Reshaping a nanobody against CyaY

The target, the iron-sulfur cluster assembly protein CyaY from Myxococcia: MAASKYRERARQTMTAIVSAFDDVDADDVDVEEAGDVIHLRFRGGSRCVINTQSPVEQIWLAGEGRGWHFSYDETHGKWVSDKDSDEELFAVIARITKNAVSIDLTF

The starting binder, a nanobody: QVQLVETGGGLVQAGGSLRLSCAASGSSVRMVAAGWFRQAPGKEREFVATIDTDDGSTYYADSVKGRFTISRDNGKNMVYLQMHSLKPEDTAIYYCAAMLVDVDNPYNAGSYWGQGTQVTVSS

A model of the two together, with the target as the first chain:
Amino acid sequence: MAASKYRERARQTMTAIVSAFDDVDADDVDVEEAGDVIHLRFRGGSRCVINTQSPVEQIWLAGEGRGWHFSYDETHGKWVSDKDSDEELFAVIARITKNAVSIDLTF
Amino acid sequence: QVQLVETGGGLVQAGGSLRLSCAASGSSVRMVAAGWFRQAPGKEREFVATIDTDDGSTYYADSVKGRFTISRDNGKNMVYLQMHSLKPEDTAIYYCAAMLVDVDNPYNAGSYWGQGTQVTVSS
């Protein structure tokens, strides 16, 4: 069924985000996953929050005082911002993490 | 306690207009990603419009393009849905959803849904 494609991809994506922090010290980044929401809490008090938004088939992200709406680009196999196709979800998370705690993430 | 509250729903004749408002509670809270969704009886919740609260970029469902306008007032921490040329098929509970940040209390950052406001469009 076509509707399950989004759900499977979103779940895989959220799992990949959490897994990217497996080797990161919890004192630098505290990762909490609750339902369809991930909270990244950085040393120094800042946050990045990621959630699935199923009715619009997007992933929403809040960080650095900004918000993003990402849609899946089937052609390139990645989640891209709906206002700037050069902004990709994993790259945005990596940039926010680097800015907050100087850690280089790889996905 | 941080909440989103929708107002502005009601009963309106076909062809009429309504303006929905979504307010985030809390003086230090700011919306950073927001949208309107709706759910008609017996149907799944569907996307209506989203807005990037930084630069004002908007995106609409095809069924509402040209009739509905999403907008923001960052100073009042408000998001609006202006609805014109309403049709009976626009009848639904309208929900605001947003991601919020809290400059004074970062632990309040998160994803929120409002309780909904009823819009009924009669023939």
């Amino acid at each position: 069924m076509a509707a399950s494609k989004y759900r499977e991809r979103a779940r895989q994506t959220m799992t990949a985000i959490v897994s990217a922090f497996d080797d990161v010290d919890a004192d630098d980044v505290d990762v909490e996953e609750a339902g369809d929401v991930i909270h990244l809490r950085f040393r120094g008090g800042s946050r990045c929050v990621i959630n699935t938004q199923s009715p619009v088939e997007q992933i929403w992200l809040a960080g650095e005082g900004r918000g993003w709406h990402f849609s899946y680009d089937e052609t390139h196999g990645k989640w891209v911002s709906d206002k700037d196709s050069d902004e990709e979800l994993f790259a945005v998370i990596a940039r926010i993490t680097k800015n907050a705690v100087s850690i280089d993430l790889t996905f | 306690q941080v909440q989103l509250v929708e107002t502005g729903g009601g009963l309106v004749q076909a062809g009429g207009s309504l303006r929905l408002s979504c307010a985030a509670s809390g003086s230090s809270v700011r919306m950073v990603a927001a949208g309107w969704f709706r759910q008609a009886p017996g149907k799944e919740r569907e996307f209506v419009a989203t807005i990037d609260t930084d630069d004002g970029s908007t995106y609409y469902a095809d069924s509402v393009k040209g009739r509905f306008t999403i907008s923001r007032d960052n100073g009042k921490n408000m998001v609006y849905l202006q609805m014109h040329s309403l049709k009976p098929e626009d009848t639904a509970i309208y929900y605001c959803a947003a991601m919020l940040v809290d400059v004074d209390n970062p632990y309040n950052a998160g994803s929120y849904w409002g309780q909904g406001t009823q819009v009924t469009v009669s023939s």

The site is a face of the target's β-sheet bearing Arg47, Asn51, Trp60 and His69, bordered by Pro55, Val56, Arg66 and a loop carrying Asp82 and Lys83. The binder meets it with all three CDR loops and the framework residues Phe37 and Phe47. Numbering runs sequentially along each chain, not by an antibody scheme, and every substitution is in the binder. However believable they seem, all structures and binding effects here are computed, not measured.

1. How does Ser111 to Phe affect binding? Predicted binding suffers. This CDR3 serine rests against the target's Asn51, and the candidate has no reliable pose. A large ring may not fit where the small serine sits.

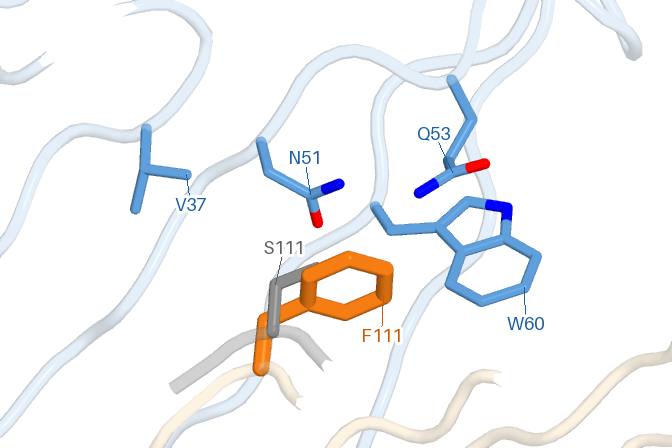
Ser111 to Phe near the target's Val37, Asn51 and Trp60, with the old side chain gray, the new one orange and target residues blue. Throughout, dashed lines are the polar contacts of just the one model drawn; only those that persist from model to model count as bonds in the text.

2. Does a candidate with Ile51 to Lys and Asp54 to His outperform the running best? No, it is predicted to do far worse. In CDR2, Ile51 only grazes the target's His69, while Asp54 forms a salt bridge with the target's Arg66. No convincing pose emerges, and either substitution could be responsible.

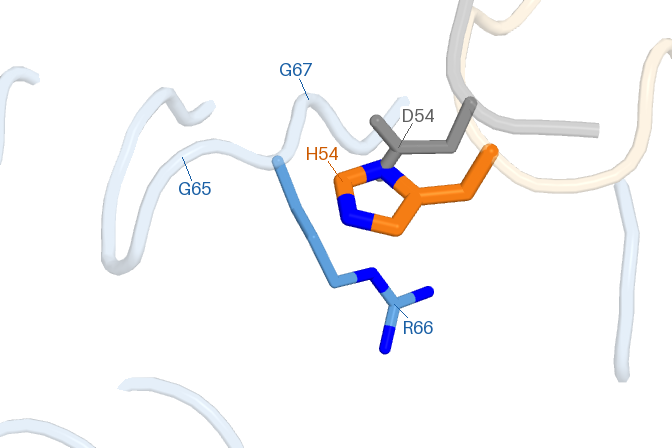
Asp54 to His beside the target's Gly65, Arg66 and Gly67.

3. Suppose we introduce Asp52 to Ile, Ser57 to Tyr and Asp104 to Val: what happens? Predicted binding increases greatly, and this becomes the running best. In CDR2, Ile52 trades a salt bridge with the target's Lys83 for packing against its Trp68, His69 and Lys83. Where Ser57 merely brushed Lys83, Tyr57 lies against the target's Asp82 and hydrogen-bonds to its backbone. Position 104 in CDR3 makes no lasting contact either way. Fuller coverage of this patch plausibly outweighs the lost charge pair.

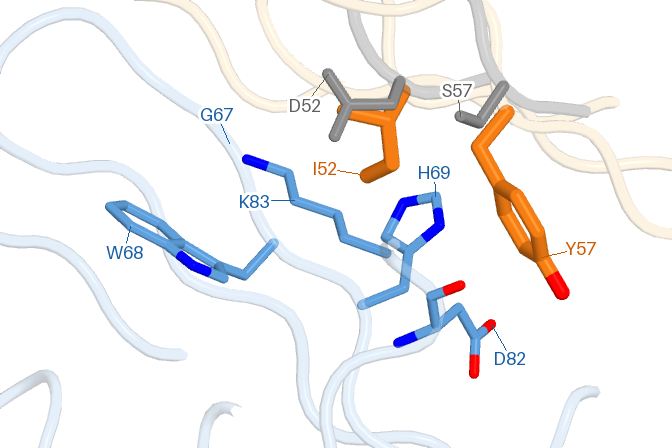
Asp52 to Ile and Ser57 to Tyr among the target's Trp68, His69, Asp82 and Lys83.

4. What is the effect of Ile52 to Asp with Tyr57 to Ser? Modelled binding suffers badly. The residues that covered the target's His69 and Asp82 are gone, and the pose becomes uncertain. Since Val104 remains, the previous gain appears to need one or both CDR2 substitutions.

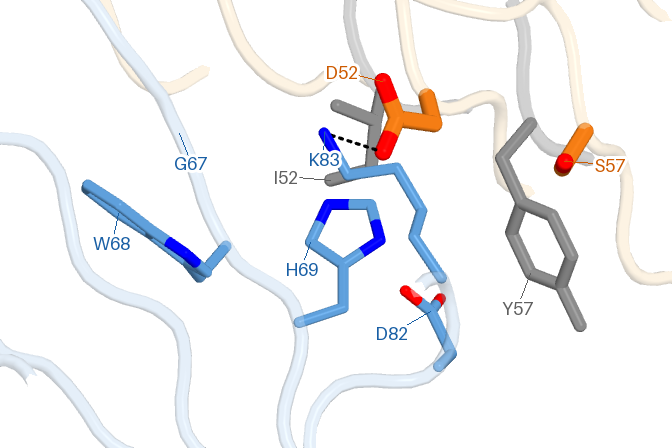
Ile52 to Asp and Tyr57 to Ser near the target's His69, Asp82 and Lys83.

5. Would Asp55 to Tyr with Ser111 to His beat the running best? No, the prediction is much poorer. Asp55 in CDR2 lightly touches the target's Lys83, and Ser111 packs against and hydrogen-bonds to the target's Asn51. Both replacements add bulk, but without a dependable pose the cause stays open.

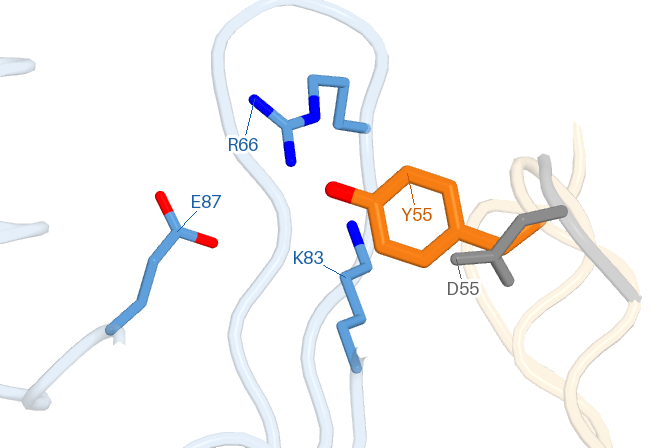
Asp55 to Tyr, laid onto the earlier design's pose, near the target's Arg66, Lys83 and Glu87.

6. What happens if Ile51 to Gly comes alone? Expected binding falls steeply, and no clear pose is found. Ile51 hardly meets the target's His69, so contacts do not explain this. It may support CDR2 from inside the nanobody, a job for which glycine and the earlier lysine are both ill suited.

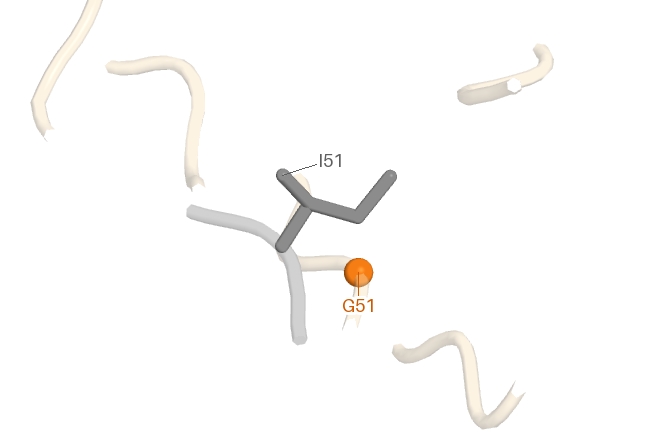
Ile51 to Gly, with no target residue close enough to draw.

7. How do Ala34 to Val, Ile52 to Gly and Gly110 to Asn together affect binding? Predicted binding suffers. Val34 in CDR1 gains a backbone hydrogen bond to the target's His69, and CDR3 position 110 stays peripheral. Gly52, however, only skims His69, losing the isoleucine's packing, and the binder's Tyr57 loses its hydrogen bond. The emptied space at 52 is a likely cause, though untested alone.

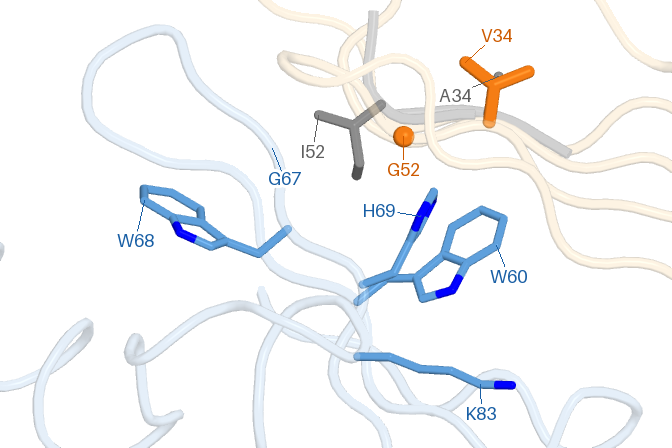
Ile52 to Gly and Ala34 to Val near the target's Trp60, Trp68 and His69.

8. Is a candidate with Val32 to Ile, Ile52 to Phe and Tyr57 to Ile superior to the running best? No, it is computed to be far inferior, with no credible pose. Val32 in CDR1 sits against the target's Arg66 and Gly67, while Ile52 and Tyr57 cover its His69 and Asp82. All the replacements are hydrophobic, which suggests that oiliness cannot stand in for fit.

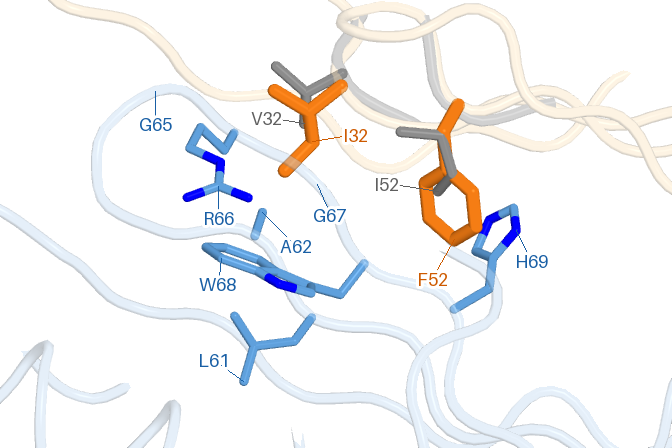
Ile52 to Phe and Val32 to Ile, laid onto the earlier design's pose, near the target's Arg66, Gly67 and His69.

9. If we introduce Asp54 to His by itself, what happens? Predicted binding increases, giving a new running best. By now Asp54 has no steady salt bridge with the target's Arg66, so there seems little to lose. His54 only grazes that arginine, while the binder's Pro106 gains packing on the target's Arg47. The local contacts do not explain the gain, but it casts suspicion on Lys51 in the second candidate, despite the different background.

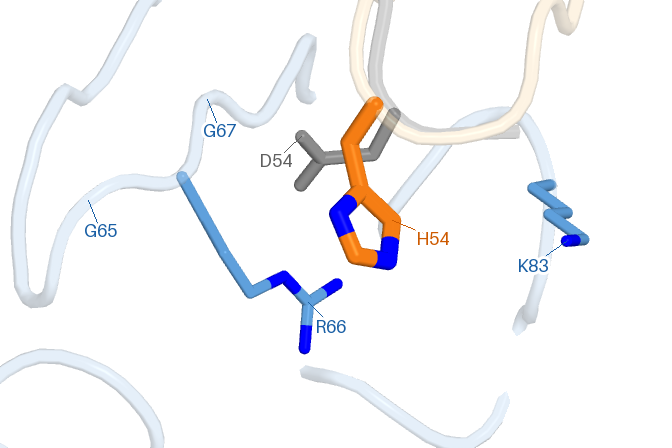
Asp54 to His near the target's Gly65, Arg66, Gly67 and Lys83.

10. What effect do Ala33 to Ile and Val101 to Thr have? Modelled binding improves, and both are carried forward. In CDR1, Ala33 packed only on the target's His69, whereas Ile33 also reaches its Trp60 and Gly67. The binder's Thr50 gains a hydrogen bond to His69. In CDR3, Thr101 gives up valine's faint touch on the target's Ala62. A branched side chain filling space beside aromatic rings is the likelier explanation, though the substitutions are not separated.

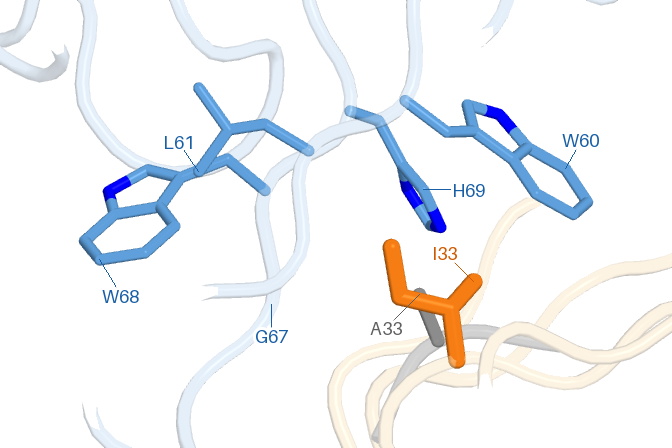
Ala33 to Ile among the target's Trp60, Gly67 and His69.

11. Do Ile33 to Ser, Gly35 to Gln and Met99 to Val improve on the running best? No, predicted binding is far weaker, and the pose is unresolved. Ile33 and Gly35 both face the target's Trp60, and Met99 in CDR3 stretches across its Val49, Ile50, Asn51, Trp60, Leu61 and Ala62. Shortening 33 and 99 may hollow out the interface, while glutamine may crowd it.

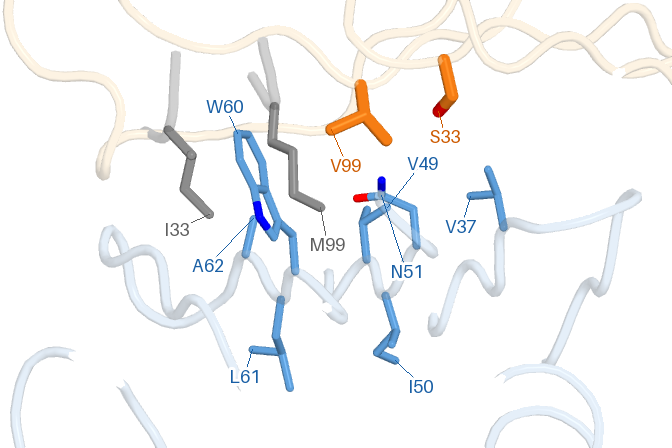
Met99 to Val and Ile33 to Ser near the target's Val49, Asn51, Trp60 and Ala62.

12. What follows from introducing Thr50 to Tyr? Expected binding drops sharply. The tyrosine keeps this CDR2 position's packing on the target's Trp60 and its hydrogen bond to His69, and adds a bond to the target's Gln58. Yet the binder's Val32, Ile33 and Phe37 each lose a partner. The ring probably displaces its neighbours.

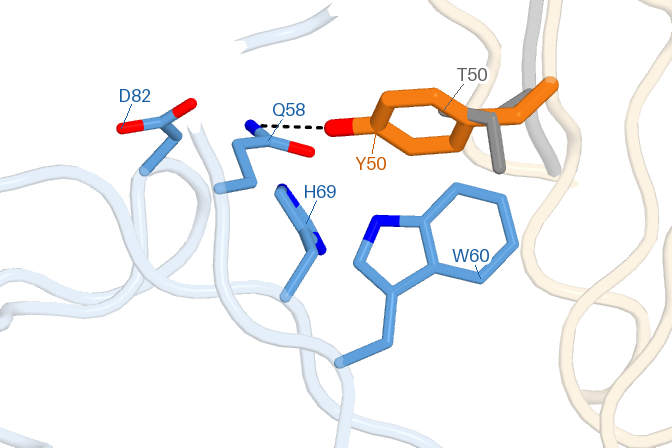
Thr50 to Tyr among the target's Gln58, Trp60 and His69.

13. How does Gly35 to Gln, alone, affect binding? Predicted binding suffers greatly. Glycine scarcely touches the target's Trp60, while glutamine packs on it and hydrogen-bonds to the target's Gln58. Although some other contacts appear, the binder's Phe37 loses Trp60 and the target's Gln53, and its Phe47 loses the target's Pro55. Having no side chain at 35 seems to let the framework settle close.

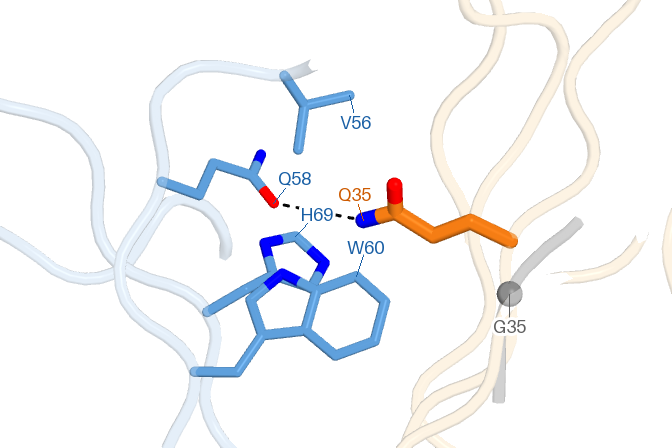
Gly35 to Gln beside the target's Val56, Gln58 and Trp60.

14. Does combining Ile33 to Val, Tyr57 to Trp and Met99 to Phe outperform the running best? No, it is predicted to fall far short, with no trustworthy pose. The original residues cover the target's Trp60, His69 and Asp82. A rigid ring may be unable to follow the sheet as flexible methionine does, but any of these substitutions could be at fault.

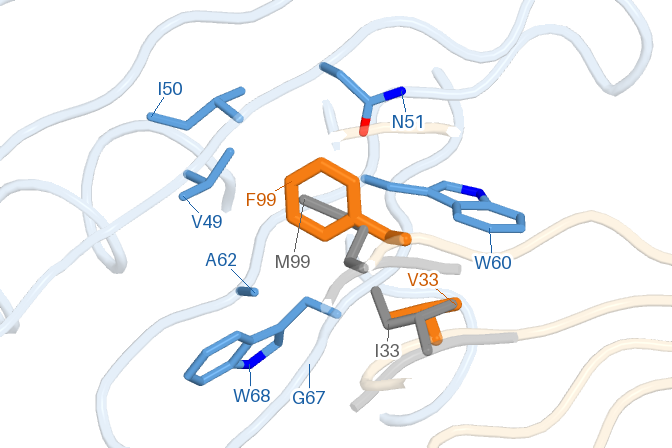
Met99 to Phe and Ile33 to Val near the target's Val49, Trp60, Ala62 and Gly67.

15. Suppose we make Gly35 to Arg, Tyr107 to Ser and Ser111 to Gly: what happens? Computed binding decreases greatly, and no pose is convincing. Tyr107 in CDR3 only brushes the target's Arg47, while Ser111 packs on the target's Val37 and Asn51. Given the glutamine result, arginine crowding the target's Trp60 is a reasonable suspect.

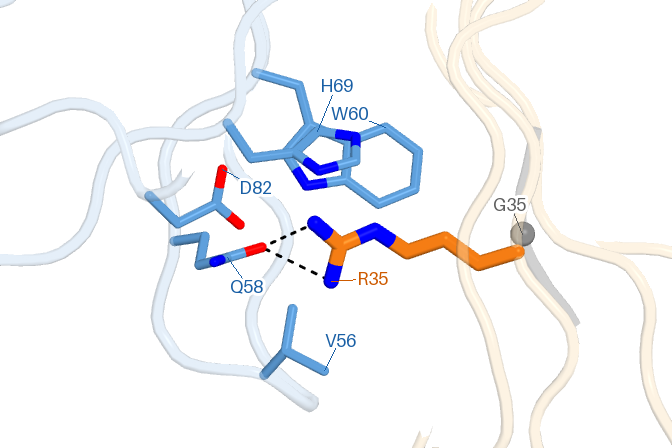
Gly35 to Arg near the target's Gln58, Trp60 and His69.

16. What is the effect of Val32 to Tyr? Predicted binding suffers heavily. Valine nestles against the target's Ala62 and Arg66, and tyrosine keeps Ala62 but exchanges Arg66 for Gly65. The binder's Thr50, Ala109 and Ser111 all lose some packing, suggesting that the larger side chain shifts the whole nanobody.

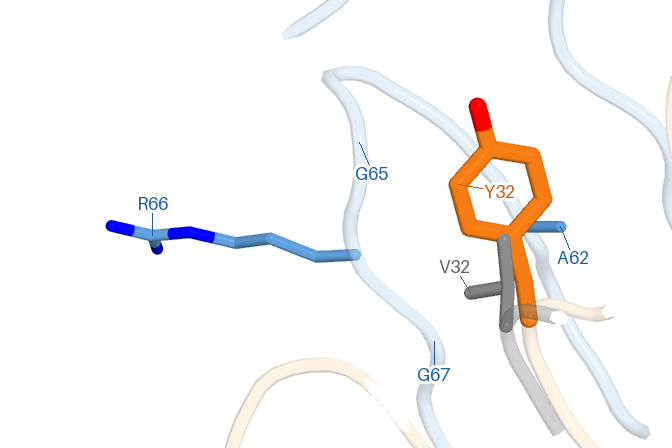
Val32 to Tyr beside the target's Ala62, Gly65 and Arg66.

17. Is Tyr57 to Phe an advance on the running best? No, it underperforms in the prediction. The ring still packs on the target's His69, Asp82 and Lys83, but the hydrogen bond to the Asp82 backbone disappears, and the binder's Ile33 and Thr50 lose packing on His69. The hydroxyl appears to help anchor this region.

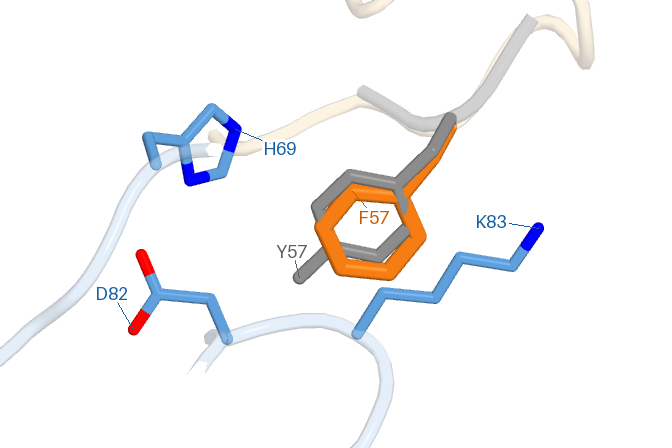
Tyr57 to Phe against the target's His69, Asp82 and Lys83.

18. What happens on introducing Ile33 to Arg? Modelled binding plunges, leaving no reliable pose. Isoleucine fits against the target's Trp60, Gly67 and His69. A long, charged side chain is probably hard to bury in a space that accepts alanine or isoleucine.

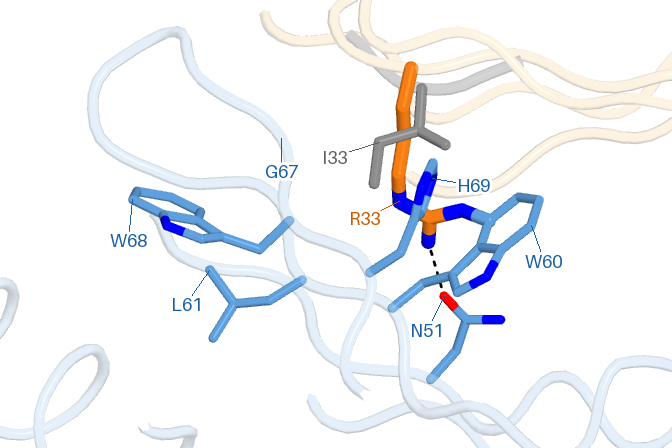
Ile33 to Arg among the target's Trp60, Gly67 and His69.

19. How does Tyr57 to Ser affect binding? Predicted binding suffers. Serine just grazes the target's Lys83, losing both the ring's packing and the bond to the target's Asp82 backbone. Together with the phenylalanine result, this suggests that a hydroxyl helps here only when held far enough out.

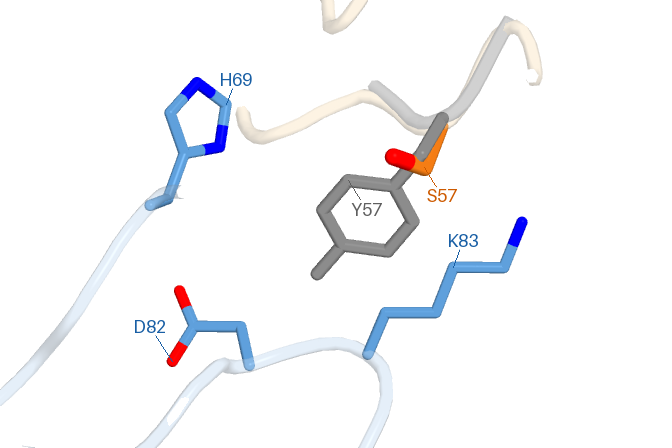
Tyr57 to Ser near the target's His69, Asp82 and Lys83.

The overall best is the tenth candidate, predicted to bind far better than the starting design and with a confidently modelled interface. It carries the new residues Ile33, Ile52, His54, Tyr57, Thr101 and Val104.

Its sequence: QVQLVETGGGLVQAGGSLRLSCAASGSSVRMVIAGWFRQAPGKEREFVATIITHDGYTYYADSVKGRFTISRDNGKNMVYLQMHSLKPEDTAIYYCAAMLTDVVNPYNAGSYWGQGTQVTVSS

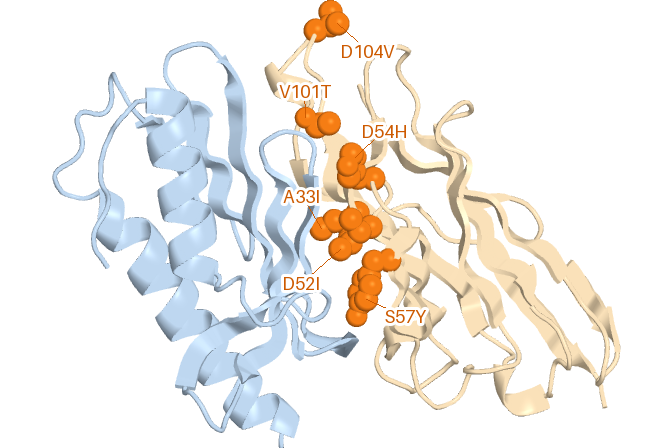
The final complex, with the target pale blue, the binder pale orange and side chains that differ from the start as orange spheres.

The predictions favor close, mostly hydrophobic coverage of the target's Trp60 and His69, supplied by isoleucines at binder positions 33 and 52, a compact Thr50 that can hydrogen-bond, and a long, flexible Met99. At 57 they favor tyrosine, which both packs on the target's Asp82 loop and bonds to its backbone. At the edges, the binder's Phe37 and Phe47 cover the target's Pro55, Asp55 pairs with the target's Lys83, and Pro106 and Ala109 hold the target's Arg47. Histidine is preferred to aspartate at 54, for unclear reasons.

The predictions also favor keeping Val32, Gly35 and Ser111 small, and retaining Ile51 despite its minimal contact. What they suggest avoiding is aromatic bulk at 32, 50 or 111, a long side chain at 35 and arginine at 33. On this surface, a new hydrogen bond seems a poor trade when it disturbs the packing around it.